# Editing a nanobody against a DUF6974 domain-containing protein

The target is a DUF6974 domain-containing protein from Alphaproteobacteria: MTKLMNVTIQTFKTENEMELSISRWDGVKDQFMPLFRDAGLVRYSTSKVWNREGQFQLLHVFEYRDQEAAEACIPIWQKIETKWKEKIENVTSGYRGVLIDQFNFDHHHH

The starting binder was a nanobody (VHH): QVQLQESGGGLVQAGGSLRLSCAASGSLSSDSTMGWYRQAPGKQREFVAISFEDLLLYAGSVKGRFTISRDNAKNTVYLQMNSLEPEDTAVYYCNVRDRGRDYWGQGTQVTVSA

Co-folded model of the target and the binder:
Amino acid sequence: MTKLMNVTIQTFKTENEMELSISRWDGVKDQFMPLFRDAGLVRYSTSKVWNREGQFQLLHVFEYRDQEAAEACIPIWQKIETKWKEKIENVTSGYRGVLIDQFNFDHHHH
Amino acid sequence: QVQLQESGGGLVQAGGSLRLSCAASGSLSSDSTMGWYRQAPGKQREFVAISFEDLLLYAGSVKGRFTISRDNAKNTVYLQMNSLEPEDTAVYYCNVRDRGRDYWGQGTQVTVSA
């Protein structure tokens, strides 16, 4: 089985809309995570983009166990995204890839 | 601040149906979630279904057999469980997430005999 990756850039017009989106998601995200875990989401991370001055962007990275997991999870994310756009204007752009190489190093040490 | 009262569990034969109810005390925000989790003996608690506004989502193992619904006027969430299988045997917990806080019911036993 081959792991799949999805990288999504979510762009907001203002910092306030980005912060509202973070706060809204923080309030409910834990309720969705068991669904995604059970469907085969292996890792999900969100970060603020810091090297695009004047832009307000979130970077979402999704690692799926395999294609079946991605096909189960992605439609659920699309439903959540639709509910998000009803209240918070944003644009998303994403890339999906097949994982062909990966190294994991201990990140506890600096 | 929010208290949950579950009901509707019991013993049922495989292929049968049960309907769970969970009433929440107090006022819930428009961004609140109401949902159902379950825990079988010796296993970790697992997600069953969630209601967020009019978005209804299900674990793959119950999709097509279980239906979650929500009555906002009564602050009540329901789980209609059809075509029950022995593997559905568990304590079912109501969950509400509201304004960043989690609330859990006491649990109700569902036992599905072969």

The site was helical and spanned two stretches of the target, Arg24 to Asp38 and Ile76 to Lys87. Hydrophobic residues, including Phe32, Leu35, Ile76 and Ile80, lay among charged ones such as Arg24, Asp30 and Lys83. The nanobody met this surface with its three CDR loops and part of its framework. Residues are numbered sequentially along each chain, not by an antibody scheme.

All structures were computed, and each edit's effect was judged from the predicted interface rather than measured. Each mutant was made from, and compared with, the best design so far, called the working design.

## Mutant 1: D31T

D31T, in CDR1, was favored by the calculation. Binder Asp31 had formed salt bridges with target Arg24 and Lys87, whereas threonine made no steady contact. Elsewhere, binder Thr33 gained a hydrogen bond to target Gln31, and the backbone of binder Leu56 gained one to target Lys79. Binder Glu53 lost its salt bridge to Lys87, and binder Arg97 its bond to the target's Gly27 backbone. The benefit may have come from this resettling of the interface. D31T was carried forward.

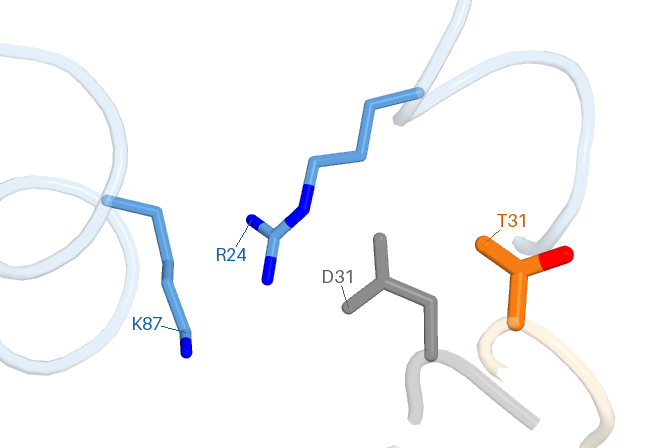
D31T with target Arg24 and Lys87; in the close-ups, old side chains are gray, new ones orange and target residues blue. Dashes in these pictures mark polar contacts in a single prediction; the text follows the consensus of the predictions, so the two can differ.

## Mutant 2: D102E

D102E, in CDR3, was predicted to be severely damaging. Binder Asp102 had only grazed target Gln31, yet with glutamate the nanobody could not be placed reliably. The edit kept the charge and added one methylene, and so faint a contact does not explain the result.

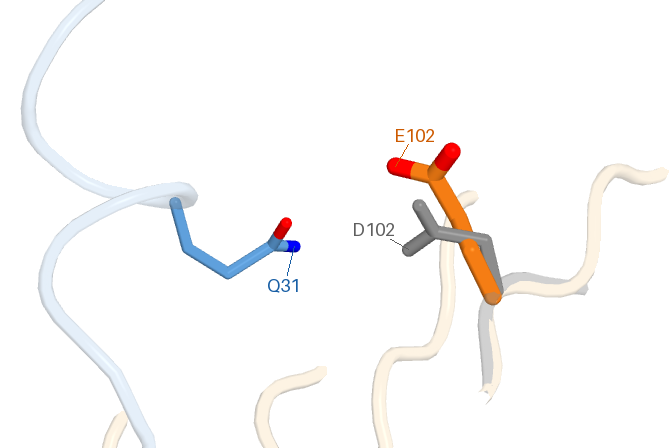
D102E laid onto the earlier pose, with target Gln31.

## Mutant 3: L57I

The calculation strongly disfavored L57I, in CDR2. Binder Leu57 had nestled against target Phe32, Leu35, Ile76, Lys79 and Ile80, bridging both stretches of the site. Isoleucine left the binding mode uncertain. It is as hydrophobic as leucine but branches nearer the backbone, which suggests that shape mattered here.

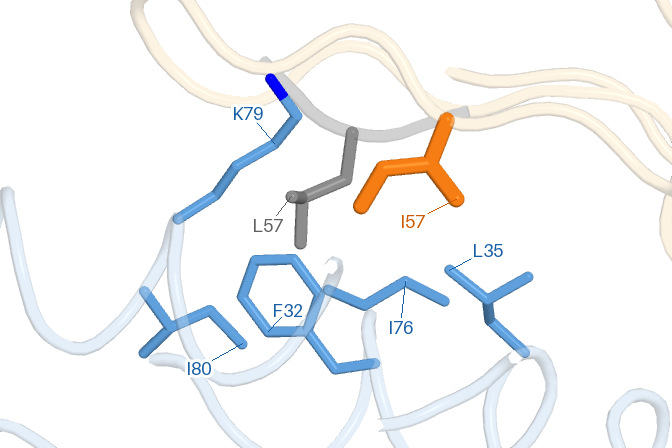
L57I with target Phe32, Leu35, Ile76, Lys79 and Ile80.

## Mutant 4: S30G and T31D

Together, the CDR1 edits S30G and T31D were disfavored. Binder Ser30 had made no steady contact, and glycine only brushed target Lys87. The restored Asp31 regained its salt bridges to target Arg24 and Lys87, while the hydrogen bonds from binder Thr33 and Leu56 disappeared. This largely reversed the contact changes of mutant 1, although the glycine's share in the outcome could not be separated. The working design kept Ser30 and Thr31.

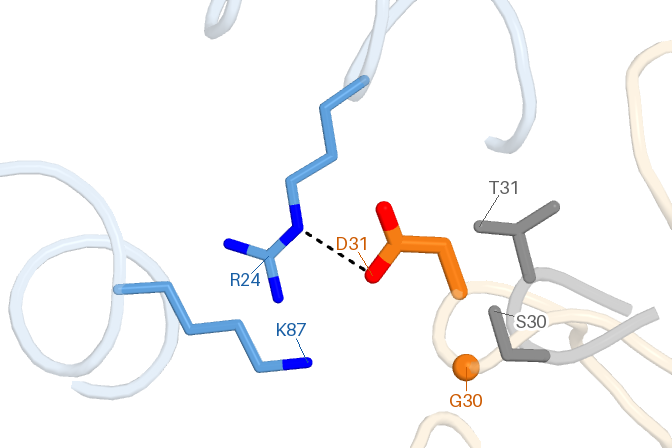
S30G and T31D with target Arg24 and Lys87.

## Mutant 5: I50M and Y58L

Pairing I50M with Y58L in CDR2 was predicted to be highly damaging. Binder Ile50 had rested against target Gln31 and Phe32, while Tyr58 had lain at the fringe, near target Leu35. No dependable complex emerged. A flexible methionine may have fitted poorly where isoleucine had been, but either edit could have been responsible.

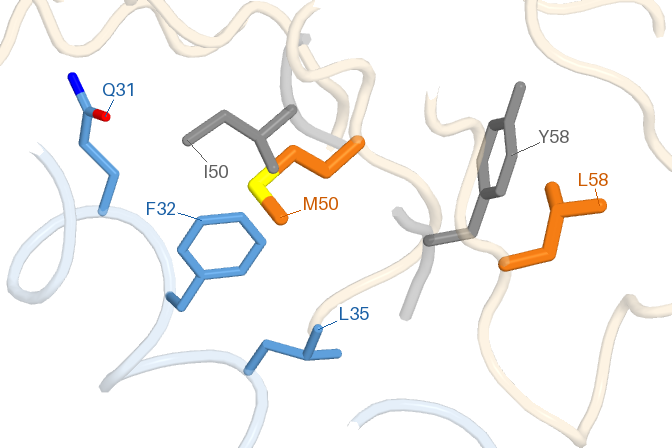
I50M and Y58L with target Gln31, Phe32 and Leu35.

## Mutant 6: Y58K

Y58K was disfavored by the calculation. Lysine, like the tyrosine before it, hardly reached target Leu35. However, binder Leu56 lost its backbone hydrogen bond to target Lys79, and binder Arg97 lost its hydrogen bond to target Gln31. The aromatic ring may have supported the binder's own structure, making the effect indirect.

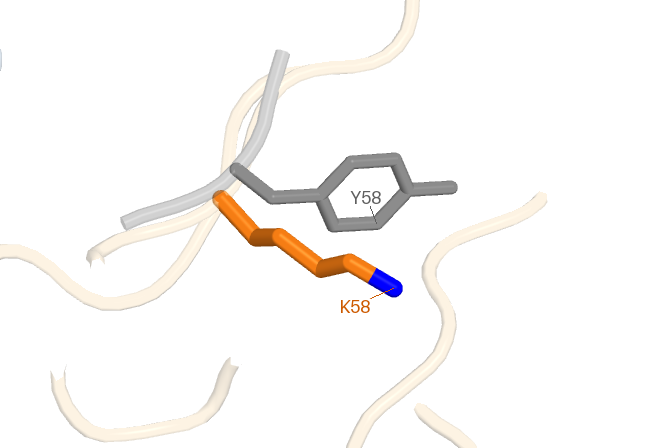
Y58K, with no target residue close enough to be drawn.

## Mutant 7: Y58F

Y58F was predicted to be tolerated, with essentially no change. Phenylalanine kept the same glancing contact with target Leu35. Set beside the lysine result, this suggested that the ring was useful and the hydroxyl dispensable. With nothing gained, the working design retained Tyr58.

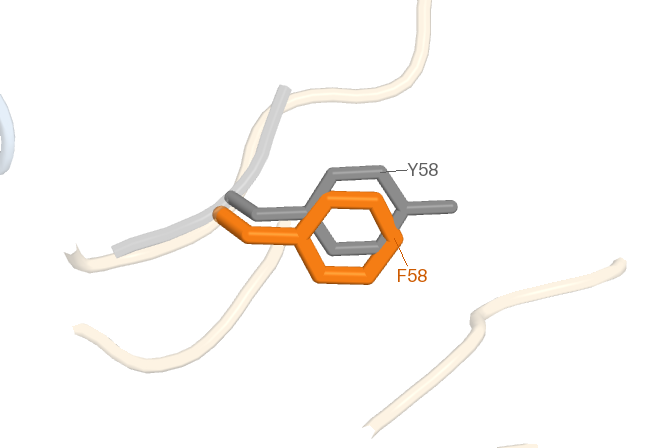
Y58F, with no target residue near enough to appear.

## Mutant 8: I50V and L57Y

The combination of I50V and L57Y was heavily disfavored. Binder Ile50 and Leu57 had both touched target Phe32, and the mutant had no trustworthy placement. Valine may have left a gap, or tyrosine may have crowded the hydrophobic patch around target Leu35 and Ile80. The pair could not distinguish these explanations.

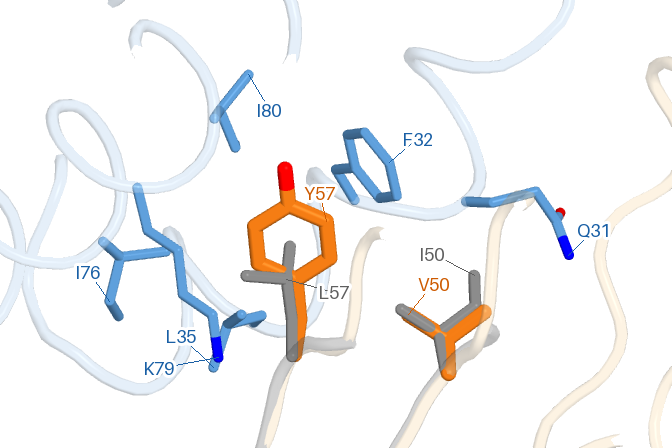
I50V and L57Y laid onto the earlier pose, with target Gln31, Phe32, Leu35, Ile76, Lys79 and Ile80.

## Mutant 9: T33A and L55W

T33A in CDR1, with L55W in CDR2, was predicted to do severe damage. Binder Thr33 had hydrogen-bonded to target Gln31, and Leu55 had lain against target Phe32, Ile80 and the long side chains of Lys79 and Lys83. The mutant's position was unresolved. Alanine removed a hydroxyl and tryptophan added considerable bulk, and either might have been costly.

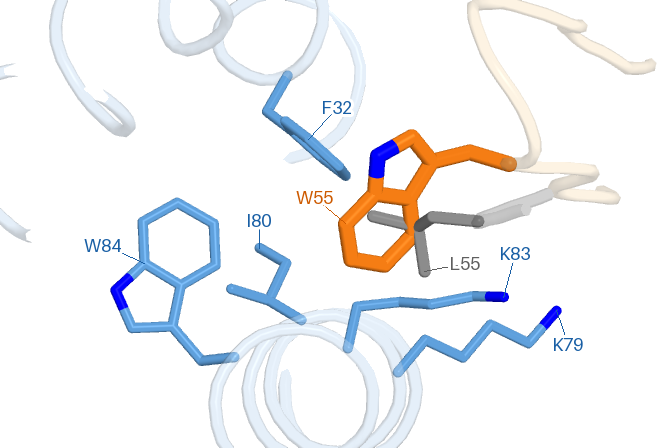
L55W with target Phe32, Lys79, Ile80, Lys83 and Trp84.

## Mutant 10: F52M

F52M, in CDR2, was strongly disfavored. The ring of binder Phe52 had covered target Arg24, Val28 and Phe32, and methionine gave no convincing complex. A flat, rigid ring can lie against both aromatic and arginine side chains, and a flexible chain probably could not supply the same surface.

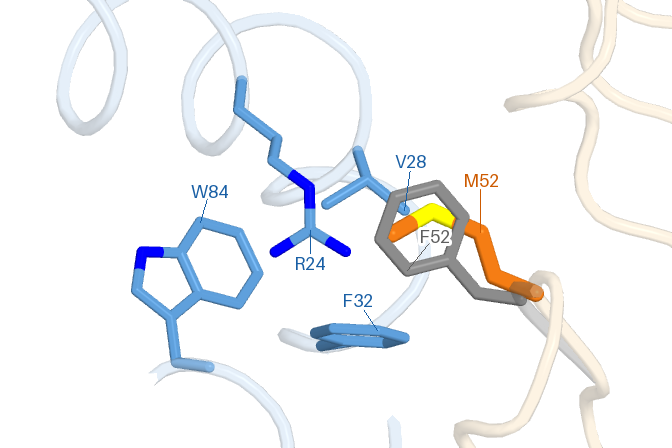
F52M laid onto the earlier pose, with target Arg24, Val28, Phe32 and Trp84.

## Mutant 11: S30G and D102E

The calculation weighed heavily against S30G combined with D102E. Binder Ser30 had no steady partner and Asp102 only skimmed target Gln31, yet the predicted arrangement became unreliable. D102E had done the same alone, so the glycine was not needed to explain the result, and it offered no rescue.

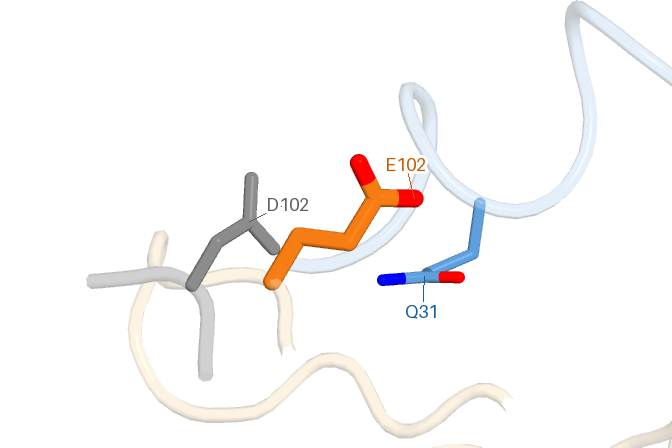
D102E with target Gln31.

## Mutant 12: L55S

L55S was predicted to be very damaging. Binder Leu55 had filled the space by target Phe32, Lys79, Ile80 and Lys83, and with serine no binding mode could be assigned with confidence. This single edit isolated position 55, where a small polar side chain probably left hydrophobic surface uncovered.

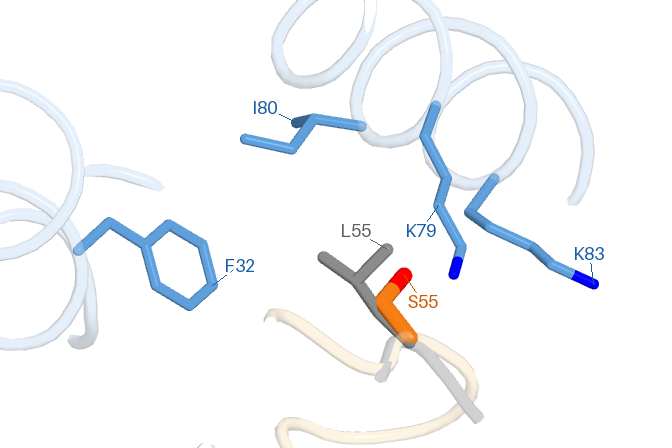
L55S laid onto the earlier pose, with target Phe32, Lys79, Ile80 and Lys83.

## Mutant 13: I50F

I50F was sharply disfavored by the calculation. Replacing binder Ile50, which sat against target Gln31 and Phe32, left the docking in doubt. Phenylalanine preserved the hydrophobic character, so its larger, flatter shape was the likelier problem.

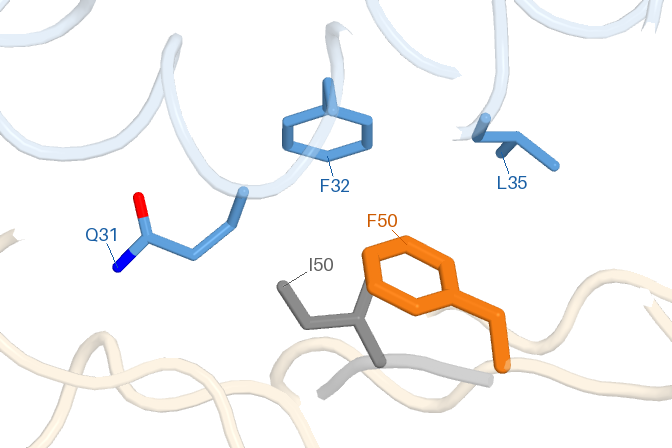
I50F with target Gln31, Phe32 and Leu35.

## Mutant 14: S29A and R101V

S29A in CDR1, with R101V in CDR3, was predicted to be advantageous. Neither position contacted the target steadily, before or after. Instead, binder Tyr37 gained a hydrogen bond to the backbone of target Gln31, and the backbone of binder Arg45 gained one to target Arg37. Binder Thr33 lost touch with Gln31, and binder Glu46 came near the like-charged target Asp38.

The edits may have shifted the loops and let the framework settle against the target, but neither could be credited alone. Both entered the working design.

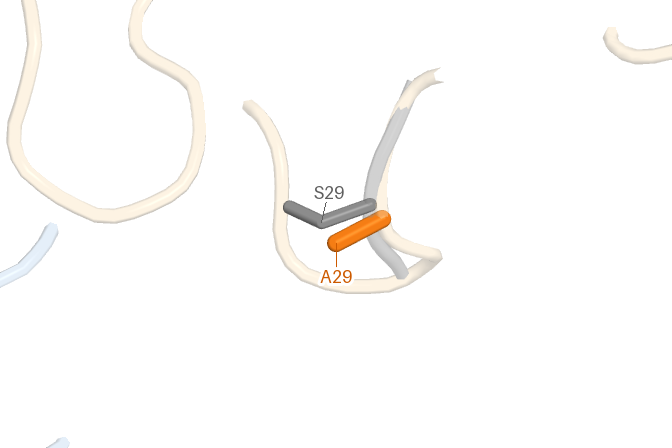
S29A, with no target residue within drawing range.

## Mutant 15: F52L and E53L

F52L and E53L, neighbors in CDR2, were together strongly disfavored. Binder Phe52 had contacted target Arg24, Val28 and Phe32, and Glu53 had formed a salt bridge with Arg24. The double leucine mutant could not be positioned with confidence. Losing the ring echoed F52M, so the cost of losing the charge remained unknown.

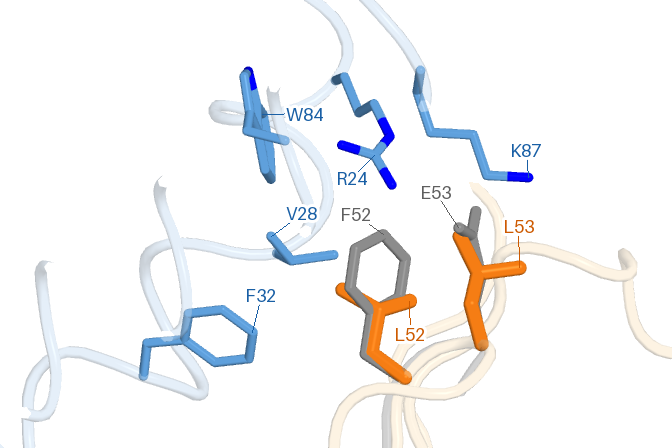
F52L and E53L laid onto the earlier pose, with target Arg24, Val28, Phe32, Trp84 and Lys87.

## Mutant 16: L55Q and L56I

Severe damage was predicted for L55Q with L56I. Binder Leu55 had occupied the patch around target Phe32 and Ile80, while Leu56 had bonded to target Lys79 through its backbone. The modelled complex became unreliable. Polar glutamine may have suited the patch poorly, as serine apparently did, though isoleucine could also have disturbed the backbone.

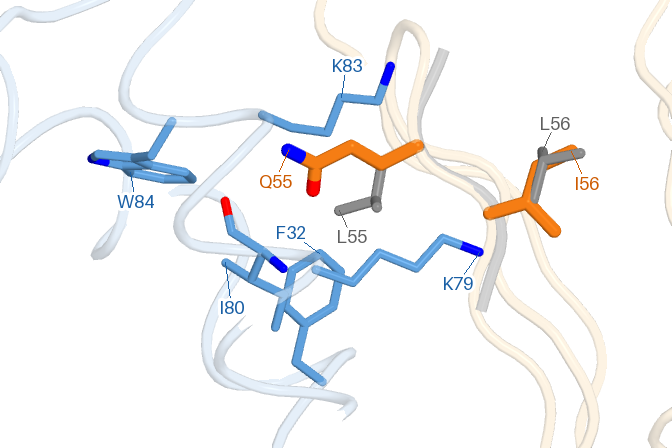
L55Q and L56I laid onto the earlier pose, with target Phe32, Lys79, Ile80, Lys83 and Trp84.

## Mutant 17: T33Q and D102V

The calculation strongly disfavored T33Q with D102V. In the working design, binder Thr33 touched target Val28, and Asp102 now hydrogen-bonded to target Gln31. The mutant bound in a different modelled pose, with Gln33 reaching the target's Gln31 backbone and Leu35, and Val102 making no steady contact. The new contacts evidently did not compensate, and neither edit could be singled out.

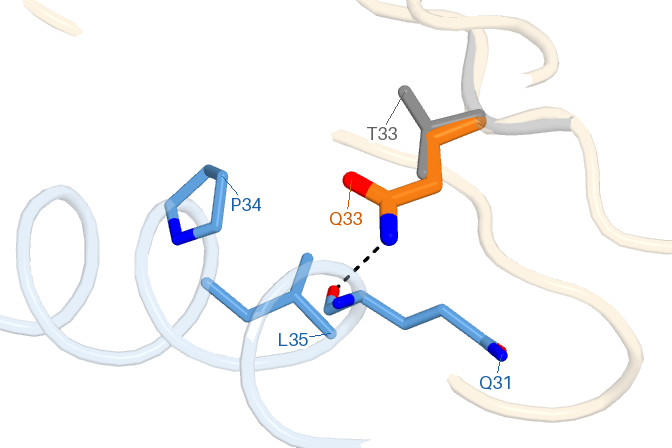
T33Q with target Gln31, Pro34 and Leu35, the old binder laid onto the new pose.

## Mutant 18: I50T

I50T was disfavored by the calculation. The nanobody adopted another pose, in which Thr50 only grazed target Leu35, in place of isoleucine's contacts with target Gln31 and Phe32. Threonine branches like isoleucine but is smaller and polar. Taken with I50F, this suggested a need for a closely fitting hydrophobic side chain.

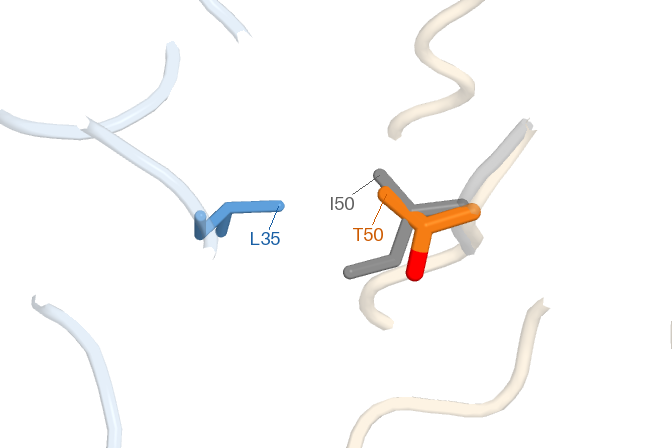
I50T with target Leu35, the old binder laid onto the new pose.

## What the predictions favor

The best design was mutant 14, carrying S29A, D31T and R101V. It had a confidently predicted interface and was strongly favored over the start.

Its sequence was: QVQLQESGGGLVQAGGSLRLSCAASGSLASTSTMGWYRQAPGKQREFVAISFEDLLLYAGSVKGRFTISRDNAKNTVYLQMNSLEPEDTAVYYCNVRDRGVDYWGQGTQVTVSA

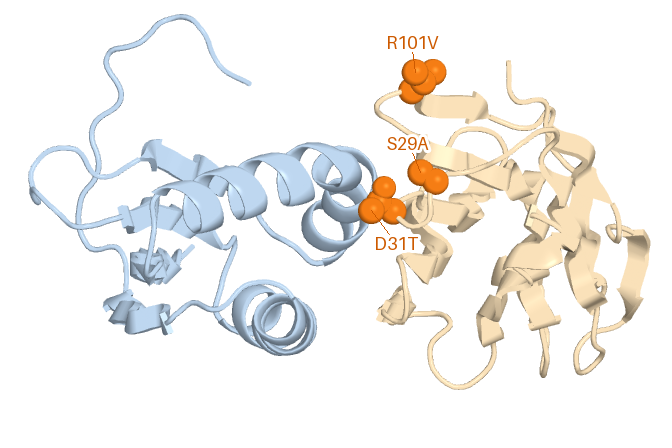
The final complex, with the target pale blue, the binder pale orange and side chains differing from the start as orange spheres.

The predictions favor a closely fitted hydrophobic CDR2 around target Phe32 and its neighbors: isoleucine at binder position 50, an aromatic ring at 52, and leucines at 55 and 57. Every mutant that altered these positions fared worse. They also favor an aromatic residue at 58 and aspartate at 102, beside target Gln31.

Around this core, binder Glu53, Asp54 and Arg97 paired with target Arg24, Lys83 and Asp30, respectively, while framework Tyr37 and Phe47 covered target Pro34. None of these was tested alone.

The predicted gains came from peripheral edits: threonine at 31, and alanine at 29 together with valine at 101. The predictions argue against reshaping the hydrophobic core or making it polar, against lengthening Asp102, and against restoring Asp31 merely for its salt bridges.